How do you cover a protein surface where greasy side chains lie among charged and polar ones? Burying hydrocarbon is favorable, but a polar group stripped of its water needs a new partner. That is the problem posed by our target, a DUF4440 domain-containing protein from Phyllobacteriaceae. Every structure and binding outcome here comes from computation, and nothing has been measured.

Here is the target: MRKETMSGFSEFMKIREAAAEAFTRGKTGEVVALSTSQEPASFFGPDGNILRGAAGVRSAYDEGGSQFGAGGDSRFEIVHAAEGGDIAYWAGVQEAVVEIGGRRVAMSLRVTELFRRENGEWKLVHRHADALRTDE

And here is the starting minibinder, 75 residues long: MSKEIKKELQKLLKELYSLIMMGFFSGDLKEAIKILIKALDIAENDDFSEDDIKKFEKYMKKLQKILKKVQKELQ

In silico complex, binder last:
């Protein structure tokens, strides 16, 4: 049914997943556009620190993804997703393949992302990603 | 080149790229990946010249140095 409580955010998650696919192919514009330009914004990475600041987070996506060749791919396995008012989230697994130096590298990530509705659009305000140990 | 060494370098490449996907971005990590790819290109040769061995050893030495910097940044 189109009128389930998740329909608007569920459609947005297709856009979010497409941005992740583009990111793994070296095209960062969509994920950068989805990332909030408003404070607060943050990213918890594997270094045990917090990357704080909307500009810094957007810059990190742009620099990181620009290194990938065109042969990548990404898929989300959504375990949890919910929307309430101007807040939404998903949590689950991201399966990704990136191409660099002519080599395909596969990875699995545990991911939680938080979104805030800003001027009628969903914006990514927080990502927490960490390695999933099934990368055999 | 040893099949085992090639496998270890491929595993390292996967580990370094997972850091990018998890949000860790540094100039040192970028440089480490570049050097690792150059070493892997040599390691994938079927026939190793003496020049190839010298280049490989040079890249591995550089890689070791830069990985220490990356590890320090992750602490």
């Amino acid at each position: 049914m189109r009128k389930e409580t998740m329909s608007g955010f569920s459609e947005f998650m297709k856009i979010r997943e497409a941005a992740a696919e583009a990111f793994t192919r070296g095209k960062t514009g969509e994920v950068v556009a989805l990332s909030t330009s408003q404070e607060p914004a943050s990213f918890f990475g594997p270094d045990g620190n917090i990357l704080r600041g909307a500009a810094g987070v957007r810059s990190a996506y742009d620099e990181g993804g620009s290194q990938f060749g065109a042969g990548g791919d990404s898929r989300f396995e959504i375990v949890h997703a919910a929307e309430g008012g101007d807040i939404a989230y998903w949590a689950g697994v991201q399966e990704a393949v990136v191409e660099i130096g002519g080599r395909r590298v596969a990875m699995s990530l545990r991911v939680t992302e938080l979104f805030r509705r800003e001027n009628g659009e969903w914006k990514l305000v927080h990502r927490h990603a960490d390695a999933l140990r099934t990368d055999e | 080149m040893s099949k085992e060494i090639k496998k270890e370098l491929q595993k390292l490449l996967k580990e370094l790229y997972s850091l990018i996907m998890m949000g860790f971005f540094s100039g040192d990590l970028k440089e480490a990946i570049k050097i690792l790819i150059k070493a892997l290109d040599i390691a994938e040769n079927d026939d190793f010249s003496e020049d190839d061995i010298k280049k490989f050893e040079k890249y591995m030495k550089k890689l070791q140095k830069i990985l220490k910097k990356v590890q320090k940044e992750l602490q």

Substitutions are always in the binder, and we compare each mutant with the parent sequence, meaning the best design so far.

We begin with L13D and I37N, which together reduce predicted affinity. Aliphatic side chains in helices 1 and 2 become polar, possibly costing hydrophobic packing. Neither design can be placed reliably on the target, so we have no contacts to check that against.

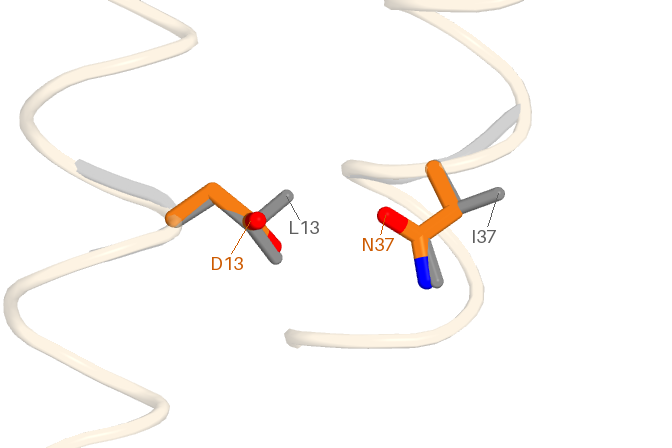
L13D and I37N, with the old binder laid onto the new pose, old side chains gray and new ones orange; target residues, otherwise blue, are too distant to draw. Each close-up shows one of several predicted models, with close polar atoms joined by dashes; the text goes by what most predictions agree on, which may be fewer bonds.

In the M22A, F25L mutant, modelled binding is weaker than in the parent sequence. Both side chains shrink, one in helix 1 and one in the following loop. Less nonpolar surface may be the cause, but the binding geometry remains uncertain.

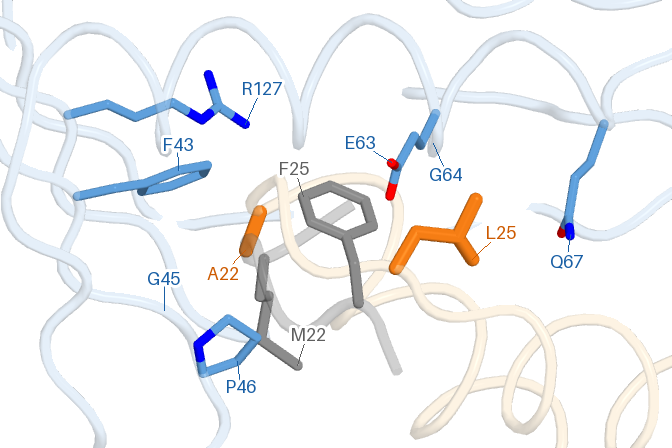
M22A and F25L, with target residues including F43, P46, E63 and Q67.

Should L19V and I20F be adopted, we expect the target to be held more weakly. These helix 1 neighbors stay hydrophobic but change shape, one shortening and the other becoming aromatic. There is no trustworthy pose to explain the loss.

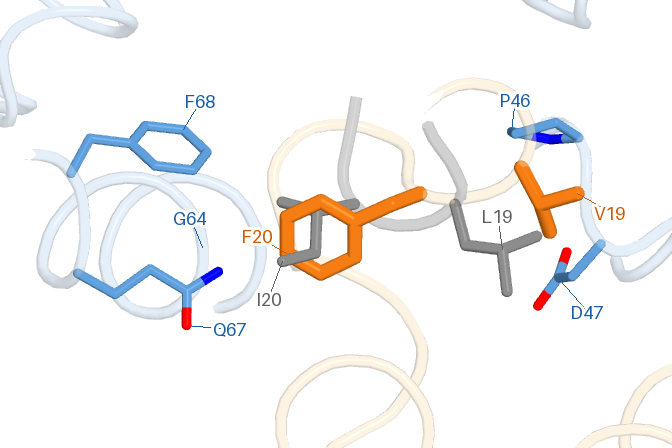
L19V and I20F, with target P46, D47, G64, Q67 and F68.

With F25V and K30L in place, the binder is predicted to bind worse. The loop gives up a ring and helix 2 a positive charge. Again the placement is unresolved, and we keep the starting sequence.

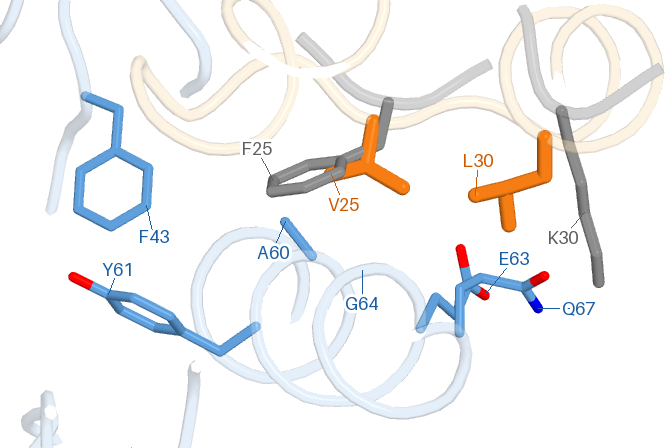
F25V and K30L, with target residues including F43, Y61, E63 and Q67.

The M21I and F24P substitutions reduce computed affinity. A flexible methionine in helix 1 becomes branched, and proline restricts the loop backbone. Either might hinder a fit, though we lack dependable contacts on both sides of the comparison.

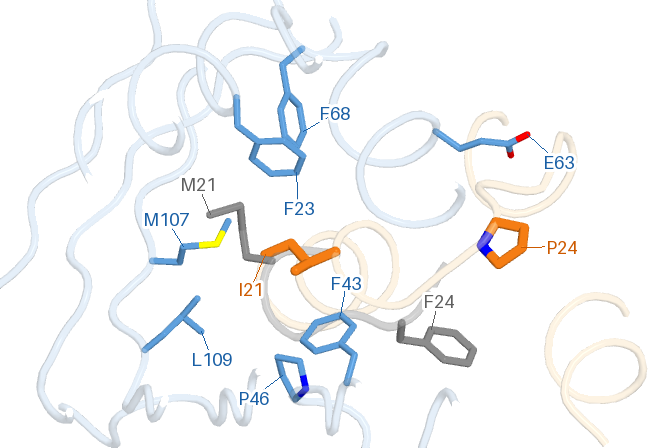
M21I and F24P, with target residues including F23, P46, F68 and M107.

In the Y17L, E44D mutant, predicted binding is far stronger, and we now have a well-defined complex. Binder L17, in helix 1, nestles against target V98, I100 and V105, an aliphatic patch on the strands. Binder D44, in helix 2, forms a salt bridge with target R103. Leucine plausibly suits that patch better than a bulky tyrosine with its hydroxyl, but we cannot divide the credit between the substitutions. Both enter the parent sequence.

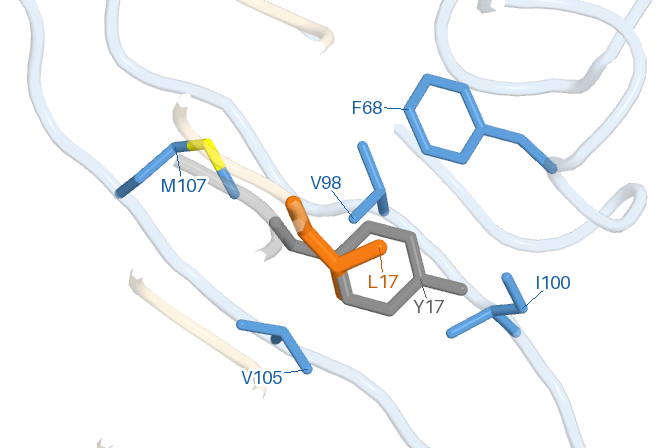
Y17L, with target F68, V98, I100, V105 and M107.

If we adopt F25L and D46P, both in loops, the predicted hold is weaker. Binder F25 lies against target E63, G64 and Q67, whereas leucine here reaches only E63. Binder position 46 has no lasting contact either way, and binder L74 loses its packing against target N49. Thinner packing may matter, as may proline's constraint on the backbone.

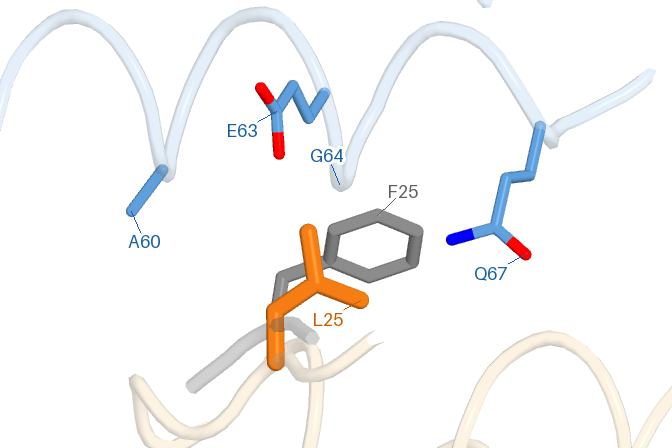
F25L, with target A60, E63, G64 and Q67.

With K14F, L17F and L74T in place, modelled binding is far worse. In the parent, binder K14 rests on target V105 and M107, binder L17 covers the aliphatic patch, and binder L74, in helix 3, meets target N49 through packing and a backbone hydrogen bond. The mutant has no reliable placement at all. Perhaps two new rings crowd that face of helix 1.

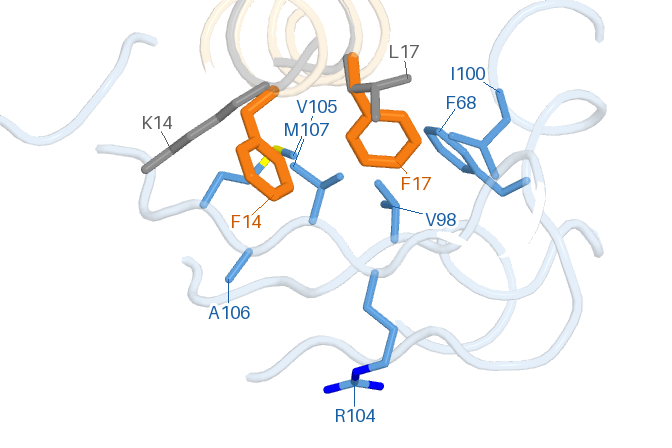
K14F and L17F, laid onto the earlier design's pose, with target residues including V98, I100, V105 and M107.

The M1S, F25L and G27D substitutions enhance predicted affinity. Binder L25 keeps the phenylalanine's contacts with target E63 and Q67 but gives up G64. Neither the binder's first residue nor position 27, in helix 2, steadily touches the target before or after. Elsewhere, binder I20 gains target Q67, binder K30 forms a salt bridge with target E63, and binder L74 moves from target N49 to D47. Notice that F25L has also appeared in losing mutants, so its companions seem to matter. We carry all three forward.

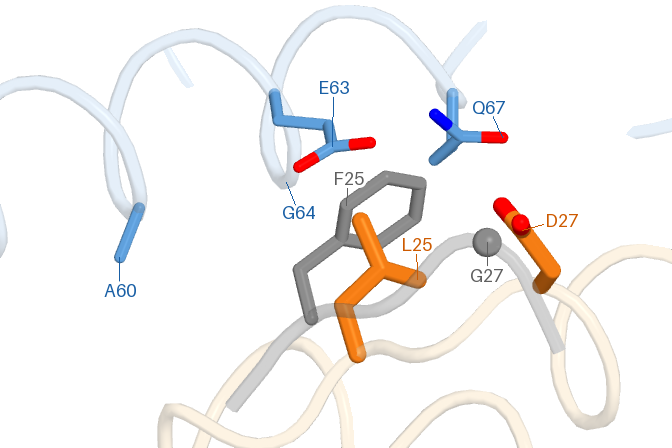
F25L and G27D, with target A60, E63, G64 and Q67.

Should we take L17R, K30R and I37L, the expected grip is far weaker. The binder adopts a different pose. Its position 17 leaves the aliphatic patch, position 37 leaves target I100 and G101, and position 30 trades target E63 and Q67 for a hydrogen bond to the backbone of target D47. The cost of burying arginine among hydrocarbons is a likely contributor.

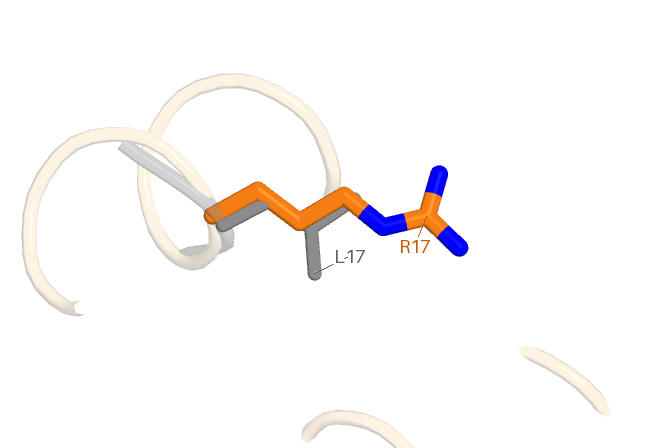
L17R, with the old binder laid onto the new pose and no target residue near enough to draw.

With F24Y and L25I in the loop, the binder is predicted to bind about the same. Binder F24 lies against target P46 and D47, while tyrosine only grazes target N49. Isoleucine keeps target E63 and exchanges Q67 for A60 and G64. Binder L19 and L74 lose target P46 and D47, respectively. The loop appears to tolerate some rearrangement, and the parent sequence stays.

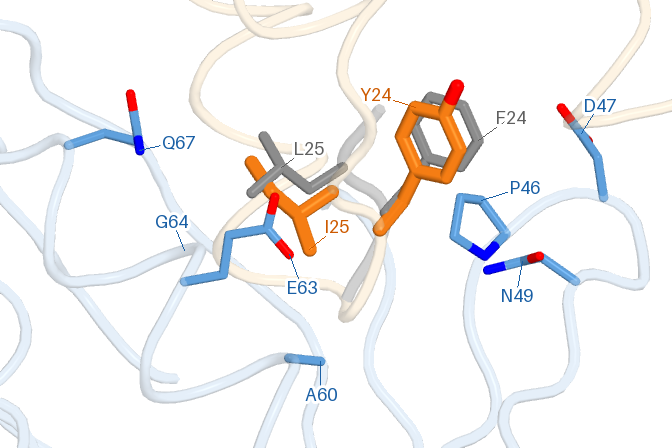
F24Y and L25I, with target residues including P46, N49, A60 and E63.

The L40S and L74F substitutions lower computed affinity. At binder position 40, in helix 2, serine retains both the packing and the backbone hydrogen bond with target R103. Binder F74 keeps target D47 and adds P46. These contacts do not explain the decline, although serine is generally a poorer helix former than leucine.

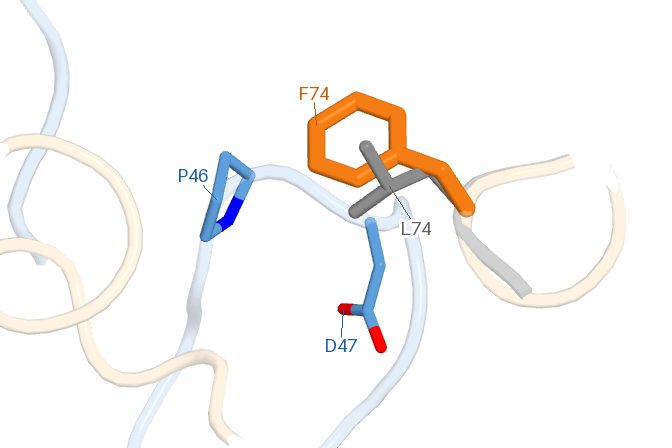
L74F, with target P46 and D47.

In the G23S, L40R mutant, modelled binding is far weaker. The parent's loop residue G23 just brushes target F43, and its L40 lies against target R103; the mutant has no credible docked arrangement. Repulsion between arginines is one possible reason, and losing glycine's backbone freedom is another.

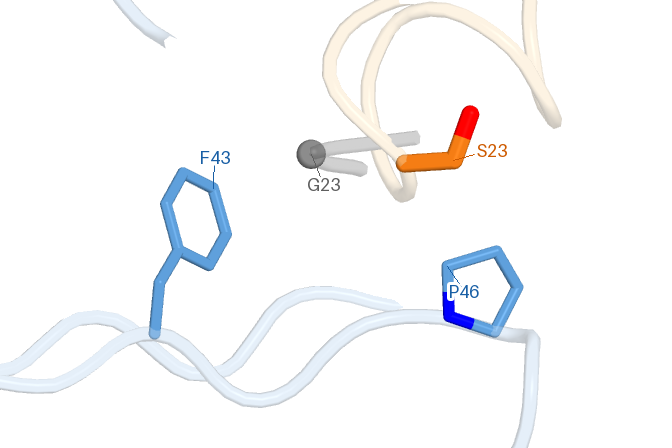
G23S, laid onto the earlier design's pose, with target F43 and P46.

Adopt G23V and L25Y, and the target is predicted to be held more weakly. Valine reaches beyond glycine to meet target F43, A60 and Y61. Tyrosine adds target G64 to leucine's contacts and hydrogen bonds to target Q67. But binder I20 loses that same glutamine, binder K30 loses its salt bridge, and binder L74 leaves target D47. Local gains seem to be paid for elsewhere.

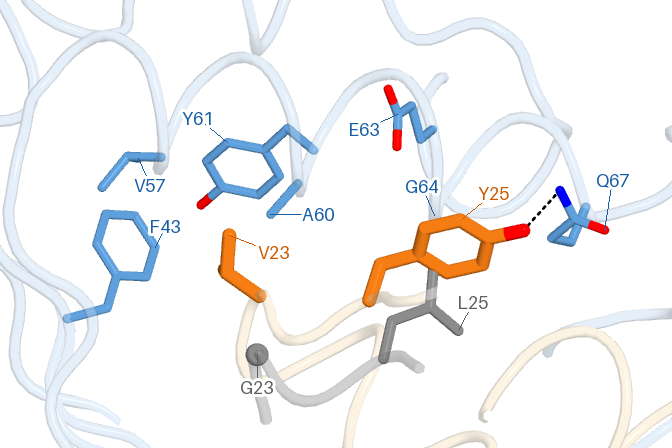
G23V and L25Y, with target residues including F43, A60, Y61 and Q67.

With L19M and L74F in place, computed binding is worse. Methionine keeps leucine's contact with target P46, while binder position 74 shifts from target D47 to N49. Binder F24 gains target F43, F44 and G45, but binder I20 and L25 lose target Q67, and binder M21 loses target L109. That is apparently a poor exchange.

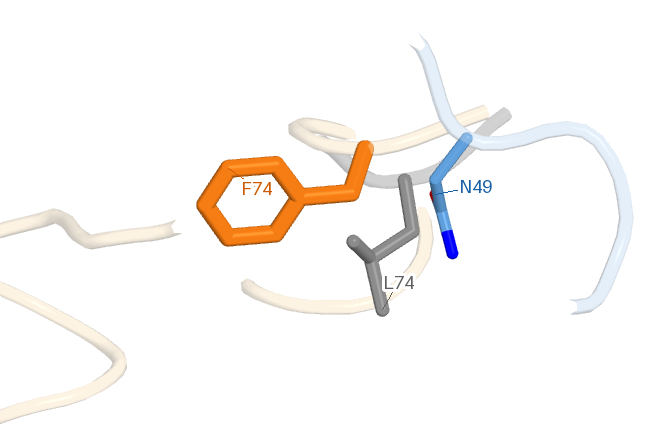
L74F, with the old binder laid onto the new pose and target N49 drawn.

The K14R and L19D substitutions sharply reduce predicted affinity. Arginine keeps target V105 and adds A106, but aspartate scarcely reaches target P46, where leucine sits snugly. Despite new contacts from binder F24 and L74, binder I20, M21 and M22 lose target Q67, L109 and A131, respectively. A carboxylate is a poor partner for a proline ring, and may unsettle this whole stretch of helix 1.

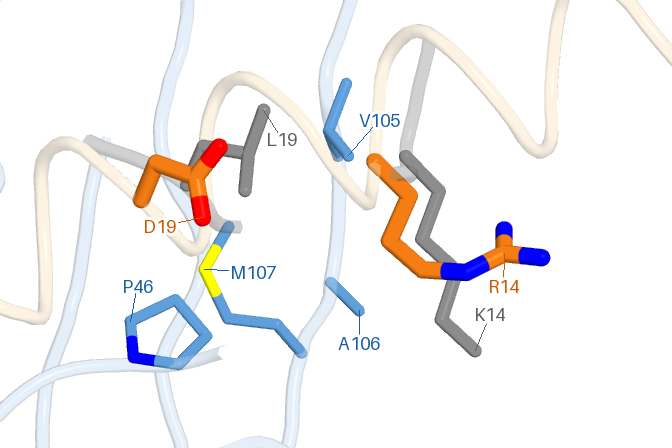
K14R and L19D, with target P46, V105, A106 and M107.

In the I33H, L40F, D41A mutant, the modelled association is far weaker. All three lie in helix 2, and the pose changes. Binder position 40 loses its packing and backbone hydrogen bond with target R103, and alanine removes binder D41's salt bridge to that arginine. Binder position 33 goes from grazing target I100 to grazing D47. Releasing the arginine may contribute to the repositioning, or follow from it.

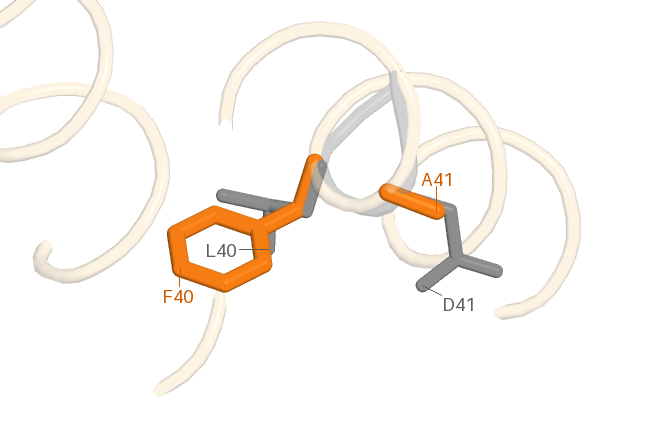
L40F and D41A, with the old binder laid onto the new pose and no target residue within drawing range.

Should D44E and E73L be adopted, the predicted hold is far weaker. The longer acid still forms the salt bridge with target R103, and binder position 73, in helix 3, merely swaps a glancing contact with target D47 for one with N49. The contacts do not account for so large a loss.

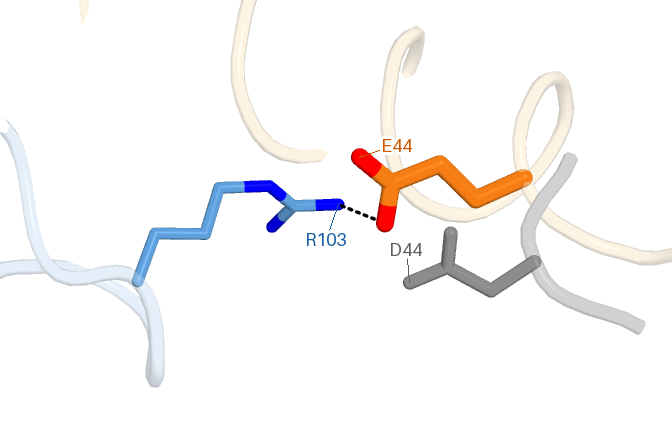
D44E, with target R103.

With S18T and D41N in place, the binder is predicted to bind better. In helix 1, serine skims target M107, while threonine, with its extra methyl, also skims L109 and A131. Asparagine replaces a salt bridge to target R103 with a hydrogen bond, and binder M22 loses target L109. The methyl may fill a small gap, or removing a charge near binder D44 may ease repulsion. We keep both substitutions.

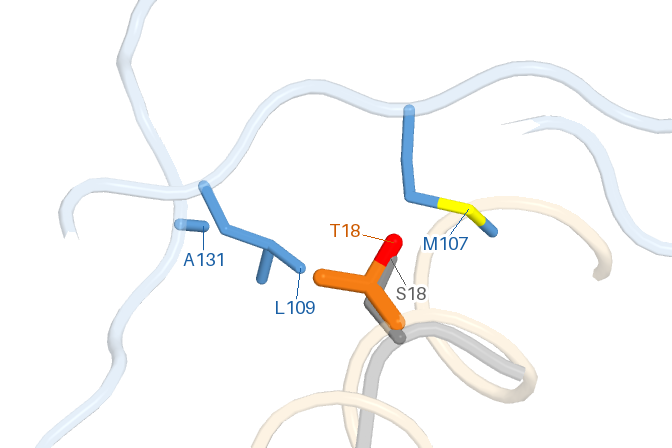
S18T, with target M107, L109 and A131.

That gives us the best design overall: SSKEIKKELQKLLKELLTLIMMGFLSDDLKEAIKILIKALNIADNDDFSEDDIKKFEKYMKKLQKILKKVQKELQ

It carries M1S, Y17L, S18T, F25L, G27D, D41N and E44D. Its interface is modelled with confidence, and its predicted binding is far better than at the start.

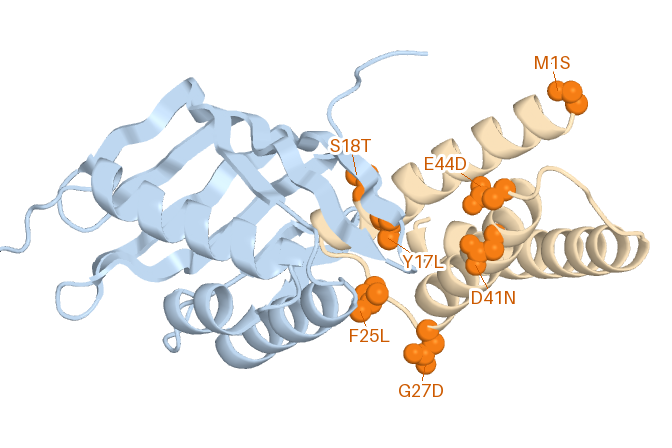
The whole final complex, with the target pale blue, the binder pale orange and side chains that differ from the start as orange spheres.

So what does this target want? Because substitutions always come in groups here, preferences at single positions are inferences. The predictions favor a largely hydrophobic helix 1. Binder L17 covers target V98, I100 and V105, with binder L13 and K14 alongside. Binder L19 meets target P46, and binder I20 meets target G64, Q67 and F68. Binder M21 sits among target F23, T24, F68, M107 and L109, with a backbone hydrogen bond to target R127, while binder M22 spans target P46 and A129 to A131.

Around that center, they favor nonpolar side chains at binder positions 24 and 74 against target P46 and D47, at 25 against target E63 and Q67, and at 33 and 37 against target I100. Target R103 is best served by a combination from the binder: L40 for packing, N41 for a hydrogen bond and D44 for a salt bridge.

The predictions disfavor mutants that put charge at binder positions 17, 19 or 40, aromatic rings at 17, 40 or 74, or a side chain on G23. They also caution against winning new local contacts at the expense of the packing along helix 1.